The starting design is a 122-residue nanobody modelled against ribosomal protein S18-alanine N-acetyltransferase from Paraglaciecola, with all three CDRs on the target. Every structure and outcome here is a computational prediction, and none comes from an assay.

Target sequence: MSLHFTPLTEENSQLGFQIHSNSQFKPWSRNVYDDCLTPPYFAYYLEFEDQFLGYFIGMKVVDEATLIDIAVDKKNRGQGAGRKLLEHFIESCRRDNIQKVWLEVRESNFAAIRLYESVGFNIVETRRDYYPAKVGTEDAYIMCLELRFYQP

Starting nanobody: QVQLQESGGGLVQAGGSLRLSCAASGTISRNIKMGWYRQAPGKERELVAGIYAGGTTKYADSVKGRFTISRDNAKNTVYLQMNSLKPEDTAVYYCAVKEVPRADYGDDPDYWGQGTQVTVSS

Computed backbone of the complex, before any changes:
């Protein structure tokens, strides 16, 4: 039994949706989640010994891509699953000759930001008052990776 | 802060054609979908055709093979070519811009045009 990636589809989306709903302050509805598993999106989940560890959802537009969502089951965090998901997403983009990858992240999500920086993402913009929060709003960082500079 | 300007509606006989245009101005996010919706009297507004920035298209079953959506990214303009028009296509047609879903954001705003009347006579 080893780690492997499986296409995330409407037929196998239940656990991914549960992780999404438990990870987000403002989760999507099930219908929106499932729609993001069809073209033009692409999505995979990571499993180990039949255990669903986490997933990503991305979208490719011409020669750029966006990491729309990435999540690891809470019980499996801190064990490198997030990095493996991110690396798989990036390699899929490289195979398709994507030049730049974009993402948005809460400024308070220090662990995610450090992970993104470790593979070469940089903050290129701050969007003020972007995310809803328990009290008021929170700023977002817009981060970009130029794939010619990617070092796994 | 997207503003939409539709044009190209009118009166046409069954079997005829029309081409709708919608120009978008203002701040446009990286990942959007543009589309056409229609609303006939007494009916709910329904999707007719949509196009993502990367060119992926989606169509309502009732218009497949007759309608073609296209986009000029340089002009931020979407077009709907409507061929083989039927009286059932009579409606107000609305241009829309929708942002793709964003994690942890909540409901994304939609931007709508004022609509353009298409009337298909027998």
């Amino acid at each position: 039994m080893s780690l492997h990636f499986t296409p995330l589809t409407e037929e196998n989306s239940q656990l991914g949706f549960q992780i999404h709903s438990n990870s987000q302050f403002k989760p999507w509805s099930r219908n929106v989640y499932d729609d993001c598993l069809t073209p033009p999106y692409f999505a995979y989940y990571l499993e180990f010994e039949d255990q669903f560890l986490g997933y990503f959802i991305g979208m490719k537009v011409v020669d750029e891509a966006t990491l729309i969502d990435i999540a690891v089951d809470k019980k499996n965090r801190g064990q490198g699953a997030g990095r493996k998901l991110l690396e798989h997403f990036i390699e899929s983009c490289r195979r398709d000759n994507i030049q730049k990858v974009w993402l948005e992240v809460r400024e308070s999500n220090f662990a995610a930001i450090r992970l993104y920086e470790s593979v070469g993402f940089n903050i290129v913009e701050t969007r003020r008052d972007y995310y809803p929060a328990k009290v008021g709003t929170e700023d977002a960082y817009i981060m970009c990776l130029e794939l010619r500079f990617y070092q796994p | 802060q997207v503003q939409l300007q539709e044009s190209g509606g009118g009166l046409v006989q069954a079997g005829g054609s029309l081409r709708l245009s919608c120009a978008a101005s203002g701040t446009i996010s990286r990942n959007i979908k543009m589309g056409w919706y229609r609303q006939a009297p007494g009916k709910e507004r329904e999707l007719v055709a949509g196009i993502y920035a990367g060119g992926t298209t989606k169509y309502a079953d009732s218009v497949k093979g007759r309608f073609t959506i296209s986009r000029d990214n340089a002009k931020n303009t979407v077009y709907l070519q409507m061929n083989s028009l039927k009286p059932e296509d009579t409606a107000v047609y609305y241009c829309a811009v929708k942002e793709v879903p964003r994690a942890d954001y909540g409901d994304d705003p939609d931007y709508w045009g004022q609509g353009t009347q298409v009337t298909v006579s027998s």

Numbering runs sequentially along each chain, without an antibody scheme. CDR1 meets the target's strands around M59, E64 and T66, while CDR2 rests on its P39 and P40. CDR3 runs past target W28, V32 and C36 to the loops carrying Q24 to K26 and Y130 to Y131. Each variant is built on, and compared with, the current lead, initially this design.

Y52L+Y105F is predicted to impair binding. Binder Y52 lay against target P40, Y41 and M59, whereas the leucine meets D35 in a different pose. F105 loses the tyrosine's contact with target Y130 and finds no steady replacement, so both aromatic contacts are gone.

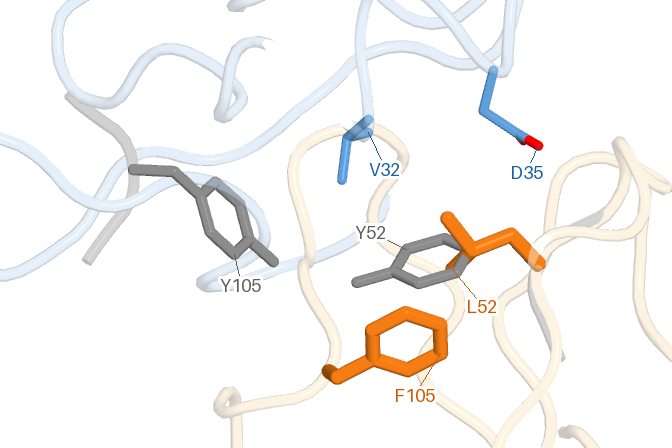
Y52L+Y105F near target V32 and D35, with the old binder laid onto the new pose, old side chains gray, new ones orange and target residues blue. Dashes in these pictures mark polar contacts in a single prediction; the discussion ignores those that don't recur across predictions.

Y52I+K58R is predicted to be very damaging. Isoleucine keeps only target P40 of the tyrosine's three partners. Binder K58 had a salt bridge to target D35 and a hydrogen bond to the P39 backbone, but arginine, despite its matching charge, only grazes D35. New CDR3 contacts with target K26, W28 and S29 apparently cannot compensate.

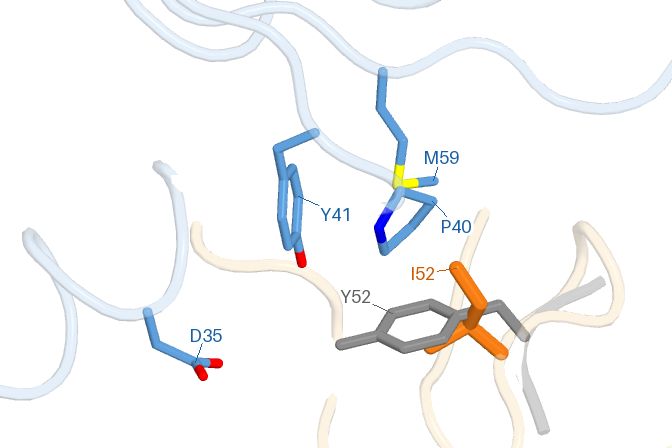
Y52I beside target D35, P40, Y41 and M59.

K33L+G54K is predicted to be strongly deleterious. Position 33 makes little contact either way. K54 forms a salt bridge with target E10, but the pose shifts, pulling binder Y52 and T56 off target P40. The new charge pair may come at the expense of more useful packing.

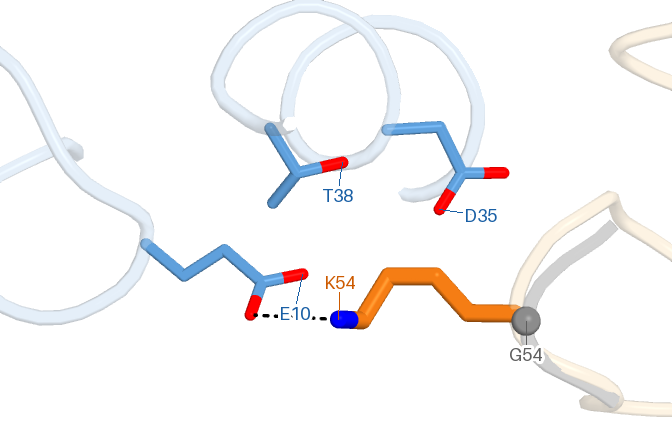
G54K with target E10, D35 and T38, the old binder overlaid on the new pose.

R30L+T56N is predicted to be damaging. Leucine cannot reproduce the arginine's salt bridge to target E64, and it also gives up packing against target W102. N56 still reaches target P40 but leaves P39, whose backbone also loses its hydrogen bond from binder K58.

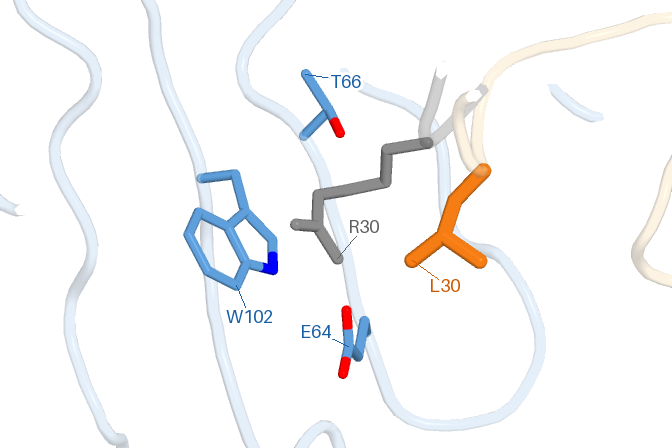
R30L near target E64, T66 and W102.

I32S+V100A is predicted to improve binding greatly, and it becomes the current lead. Position 32 has no steady target contact before or after. V100 rested against target Y41 and M59, while alanine only brushes them and I68. Smaller side chains might let the loops settle more comfortably, but the contacts do not explain the gain or show which mutation supplies it.

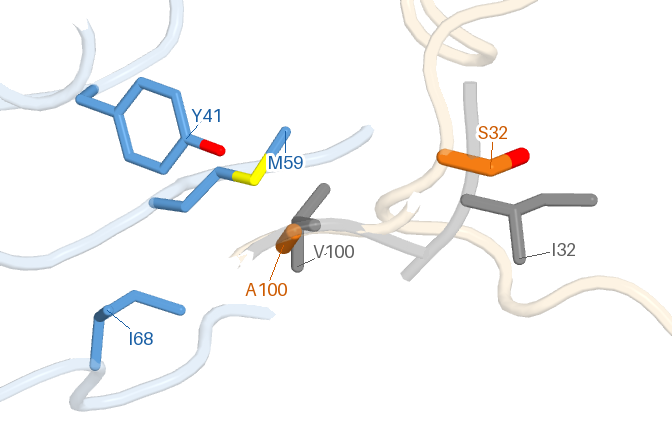
I32S+V100A with target Y41, M59 and I68.

D104P+Y105F is predicted to impair binding severely. Binder D104 formed a salt bridge with target R106 and hydrogen bonds along Q24 to K26. Proline, with neither a carboxylate nor a backbone NH, keeps none of them. F105 lies against target Y130 to P132, but the pose shifts and binder P101 leaves target W28, V32 and C36.

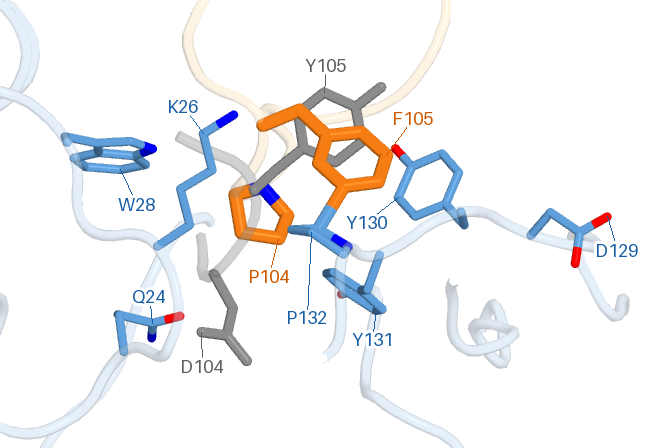
D104P+Y105F among target Q24, K26, W28 and D129 to P132.

N31F+D107I is predicted to be highly deleterious. Binder N31 hydrogen-bonded to target T66, and D107 to both the side chain and backbone of target S29. Hydrophobic side chains cannot make such bonds, which is a plausible cause, though the variant cannot be placed reliably enough to read its contacts.

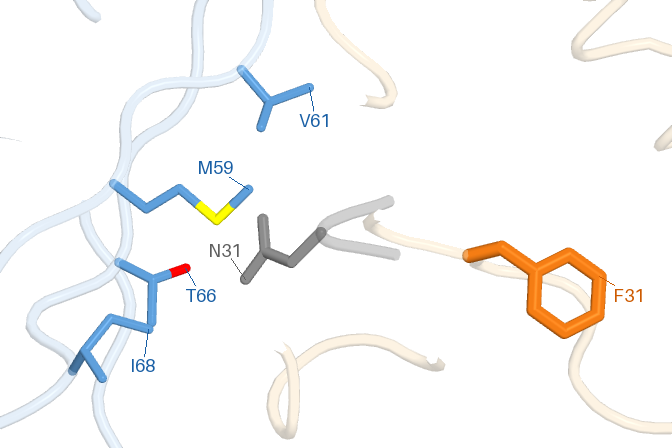
N31F laid onto the earlier pose, beside target M59, V61, T66 and I68.

G106Y+D107Y is predicted to impair binding sharply. The backbone hydrogen bond from binder G106 to target K26 disappears, as do those from D107 to target S29, and neither tyrosine packs firmly. Binder D104 also loses its hold on target F25. Two large rings probably do not fit a stretch that follows the target's backbone so closely.

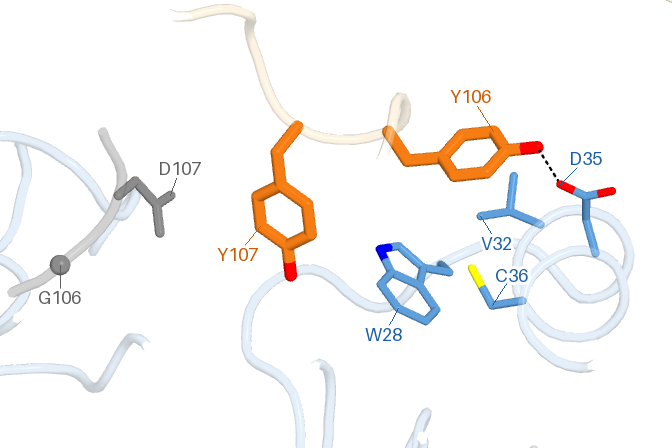
G106Y+D107Y near target W28, V32, D35 and C36, the old binder overlaid on the new pose.

K33R+A53L is predicted to be beneficial, and both mutations join the current lead. Alanine only skimmed target V61 and V62, whereas the longer leucine packs against V61, a natural hydrophobic match. R33, like the lysine, has no steady partner, and binder D107 gains packing on target S29. Leucine offers the more visible explanation, but an indirect effect of arginine remains possible.

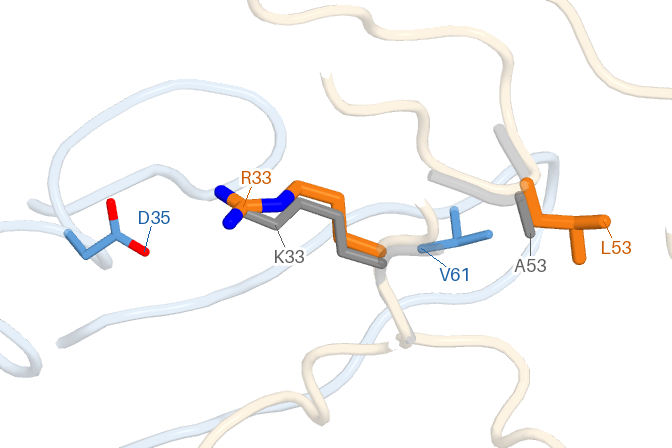
K33R+A53L beside target D35 and V61.

P101G+R102L is predicted to be severely damaging. Binder P101 nestled among target W28, V32, C36 and Y41, and R102 hydrogen-bonded to target W28 and Y130. No reliable pose emerges for the variant. Glycine presumably sacrifices both packing and loop rigidity, while leucine removes a polar side chain.

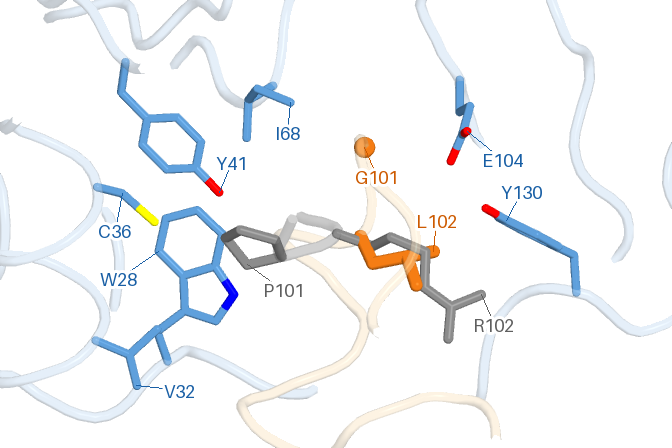
P101G+R102L with target W28, V32, C36, Y41 and Y130.

R30N+Y105F is predicted to be deleterious. In the current lead, R30 forms salt bridges with both target D63 and E64, while the short, neutral asparagine merely grazes V61. F105 spreads over target Y130 to P132 but loses the backbone hydrogen bond to K26. The added packing seems not to repay the polar losses.

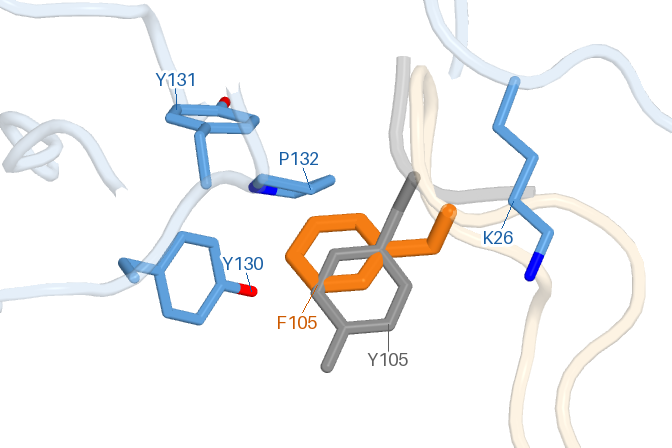
Y105F near target K26, Y130, Y131 and P132.

A103P+D104G is predicted to be neutral, so the current lead stays. Position 103 trades target D69 for Y131. Glycine gives up the salt bridge to target R106 but makes a backbone hydrogen bond to K26, as binder Y105 loses its own. The well-connected aspartate is therefore replaceable in this setting, perhaps because proline followed by glycine allows a different turn.

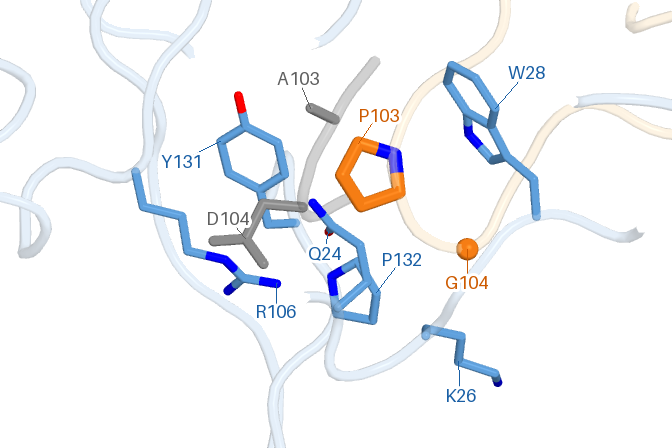
A103P+D104G with target Q24, K26, R106 and Y131, the old binder overlaid on the new pose.

A100V+D107E is predicted to be strongly deleterious. Glutamate preserves the hydrogen bonds to target S29. Valine returns to target Y41, while binder P101 loses its contact with that ring and R30 loses its bridge to target D63. Crowding by valine would fit the earlier I32S+V100A result, although the longer glutamate could also contribute.

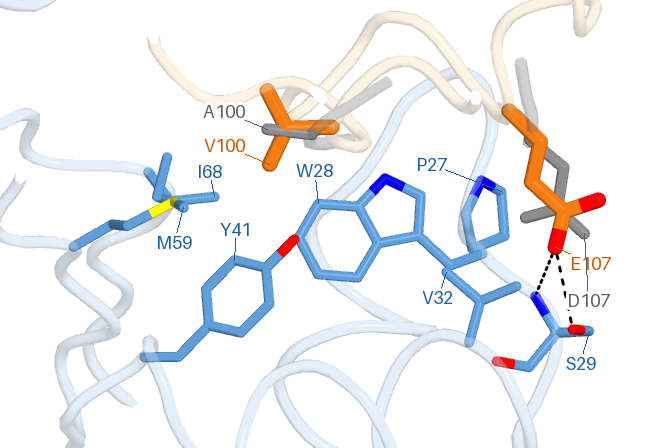
A100V+D107E among target S29, V32, Y41, M59 and I68.

P101V+D104T is predicted to impair binding greatly. Valine is hydrophobic, yet it fails to occupy the proline's site on target W28, V32, C36 and Y41, suggesting that ring shape or backbone restraint matters. Threonine makes only glancing contacts in place of the aspartate's network, and binder R102 loses its backbone hydrogen bond to target W28.

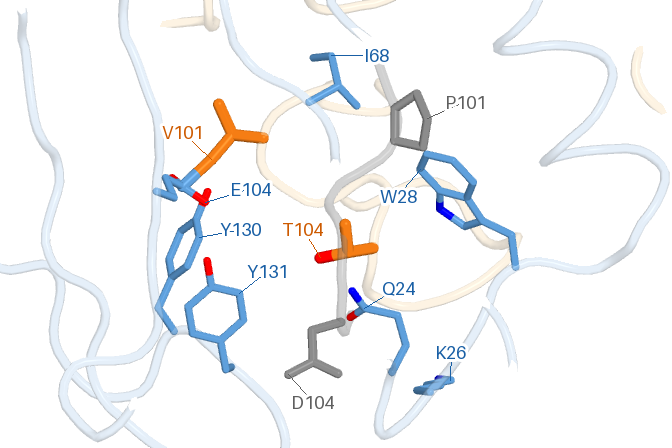
P101V+D104T near target Q24, K26, W28, E104, Y130 and Y131.

R33N+D104L is predicted to be very damaging. R33 had no steady target contact to lose, whereas leucine at 104 puts a nonpolar group where aspartate paired with target R106 and the F25 backbone. That makes D104L the likelier cause, but there is no trustworthy pose to check this against.

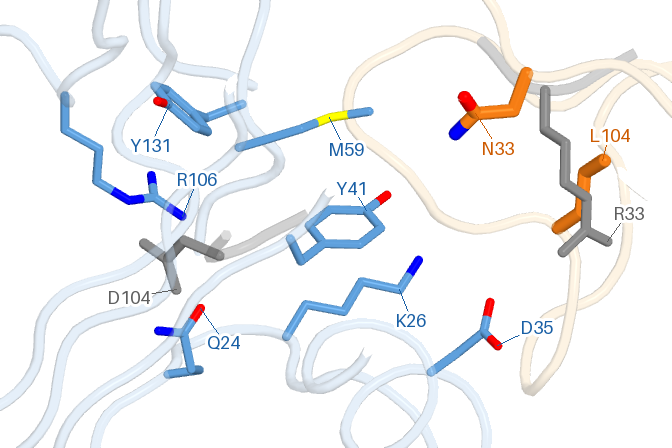
R33N+D104L laid onto the earlier pose, with target Q24, K26, D35, R106 and Y131.

R33L+G54S is predicted to impair binding. Position 33 still lacks a steady partner, and serine skims target V61 and V62 much as glycine did. The losses appear elsewhere: binder T56 leaves target P39 and P40, and D107 stops packing against S29. A change in CDR2 shape is one possible reason.

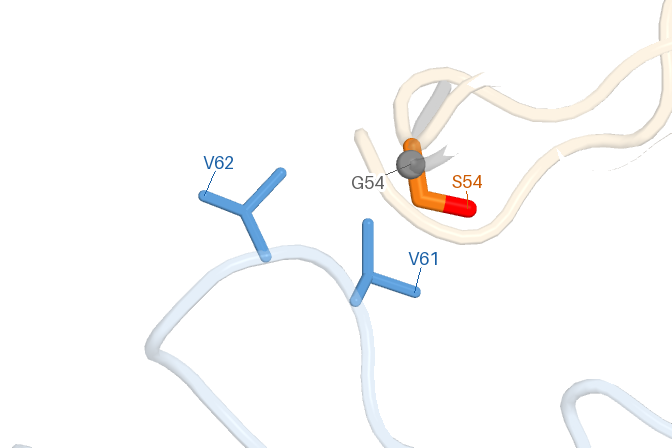
G54S beside target V61 and V62.

The best design overall is I32S+K33R+A53L+V100A, which has a confidently modelled interface and is predicted to bind far better than the start.

Final nanobody: QVQLQESGGGLVQAGGSLRLSCAASGTISRNSRMGWYRQAPGKERELVAGIYLGGTTKYADSVKGRFTISRDNAKNTVYLQMNSLKPEDTAVYYCAVKEAPRADYGDDPDYWGQGTQVTVSS

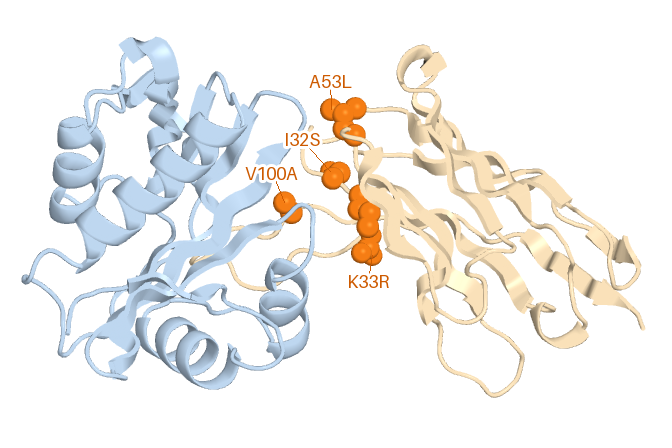
The whole final complex, with the target pale blue, the binder pale orange and side chains that differ from the start as orange spheres.

For this target, the predictions favor a CDR3 with a small residue at 100, proline at 101 in the target's W28/V32/C36/Y41 patch, and arginine at 102 against target Y130. They also favor keeping Y105, G106 and D107, which hydrogen-bond to target K26 and S29. Aspartate suits position 104, opposite target R106, though glycine is tolerated alongside P103.

In CDR1 and CDR2, the preferred pattern is a long, positive R30 facing target D63 and E64, a polar N31 at target T66, an aromatic Y52 across target P40 and M59, and a hydrophobic L53 on target V61. Binder T56 and K58 hold the target's T38 to P40 loop, while S32, R33 and G54 are retained despite little direct contact.

The predictions argue against replacing polar anchors with hydrophobic residues, adding bulk at 54, 100, 106 or 107, and assuming that conservative swaps are safe. Because the mutations all came in pairs, each single-position preference remains an inference.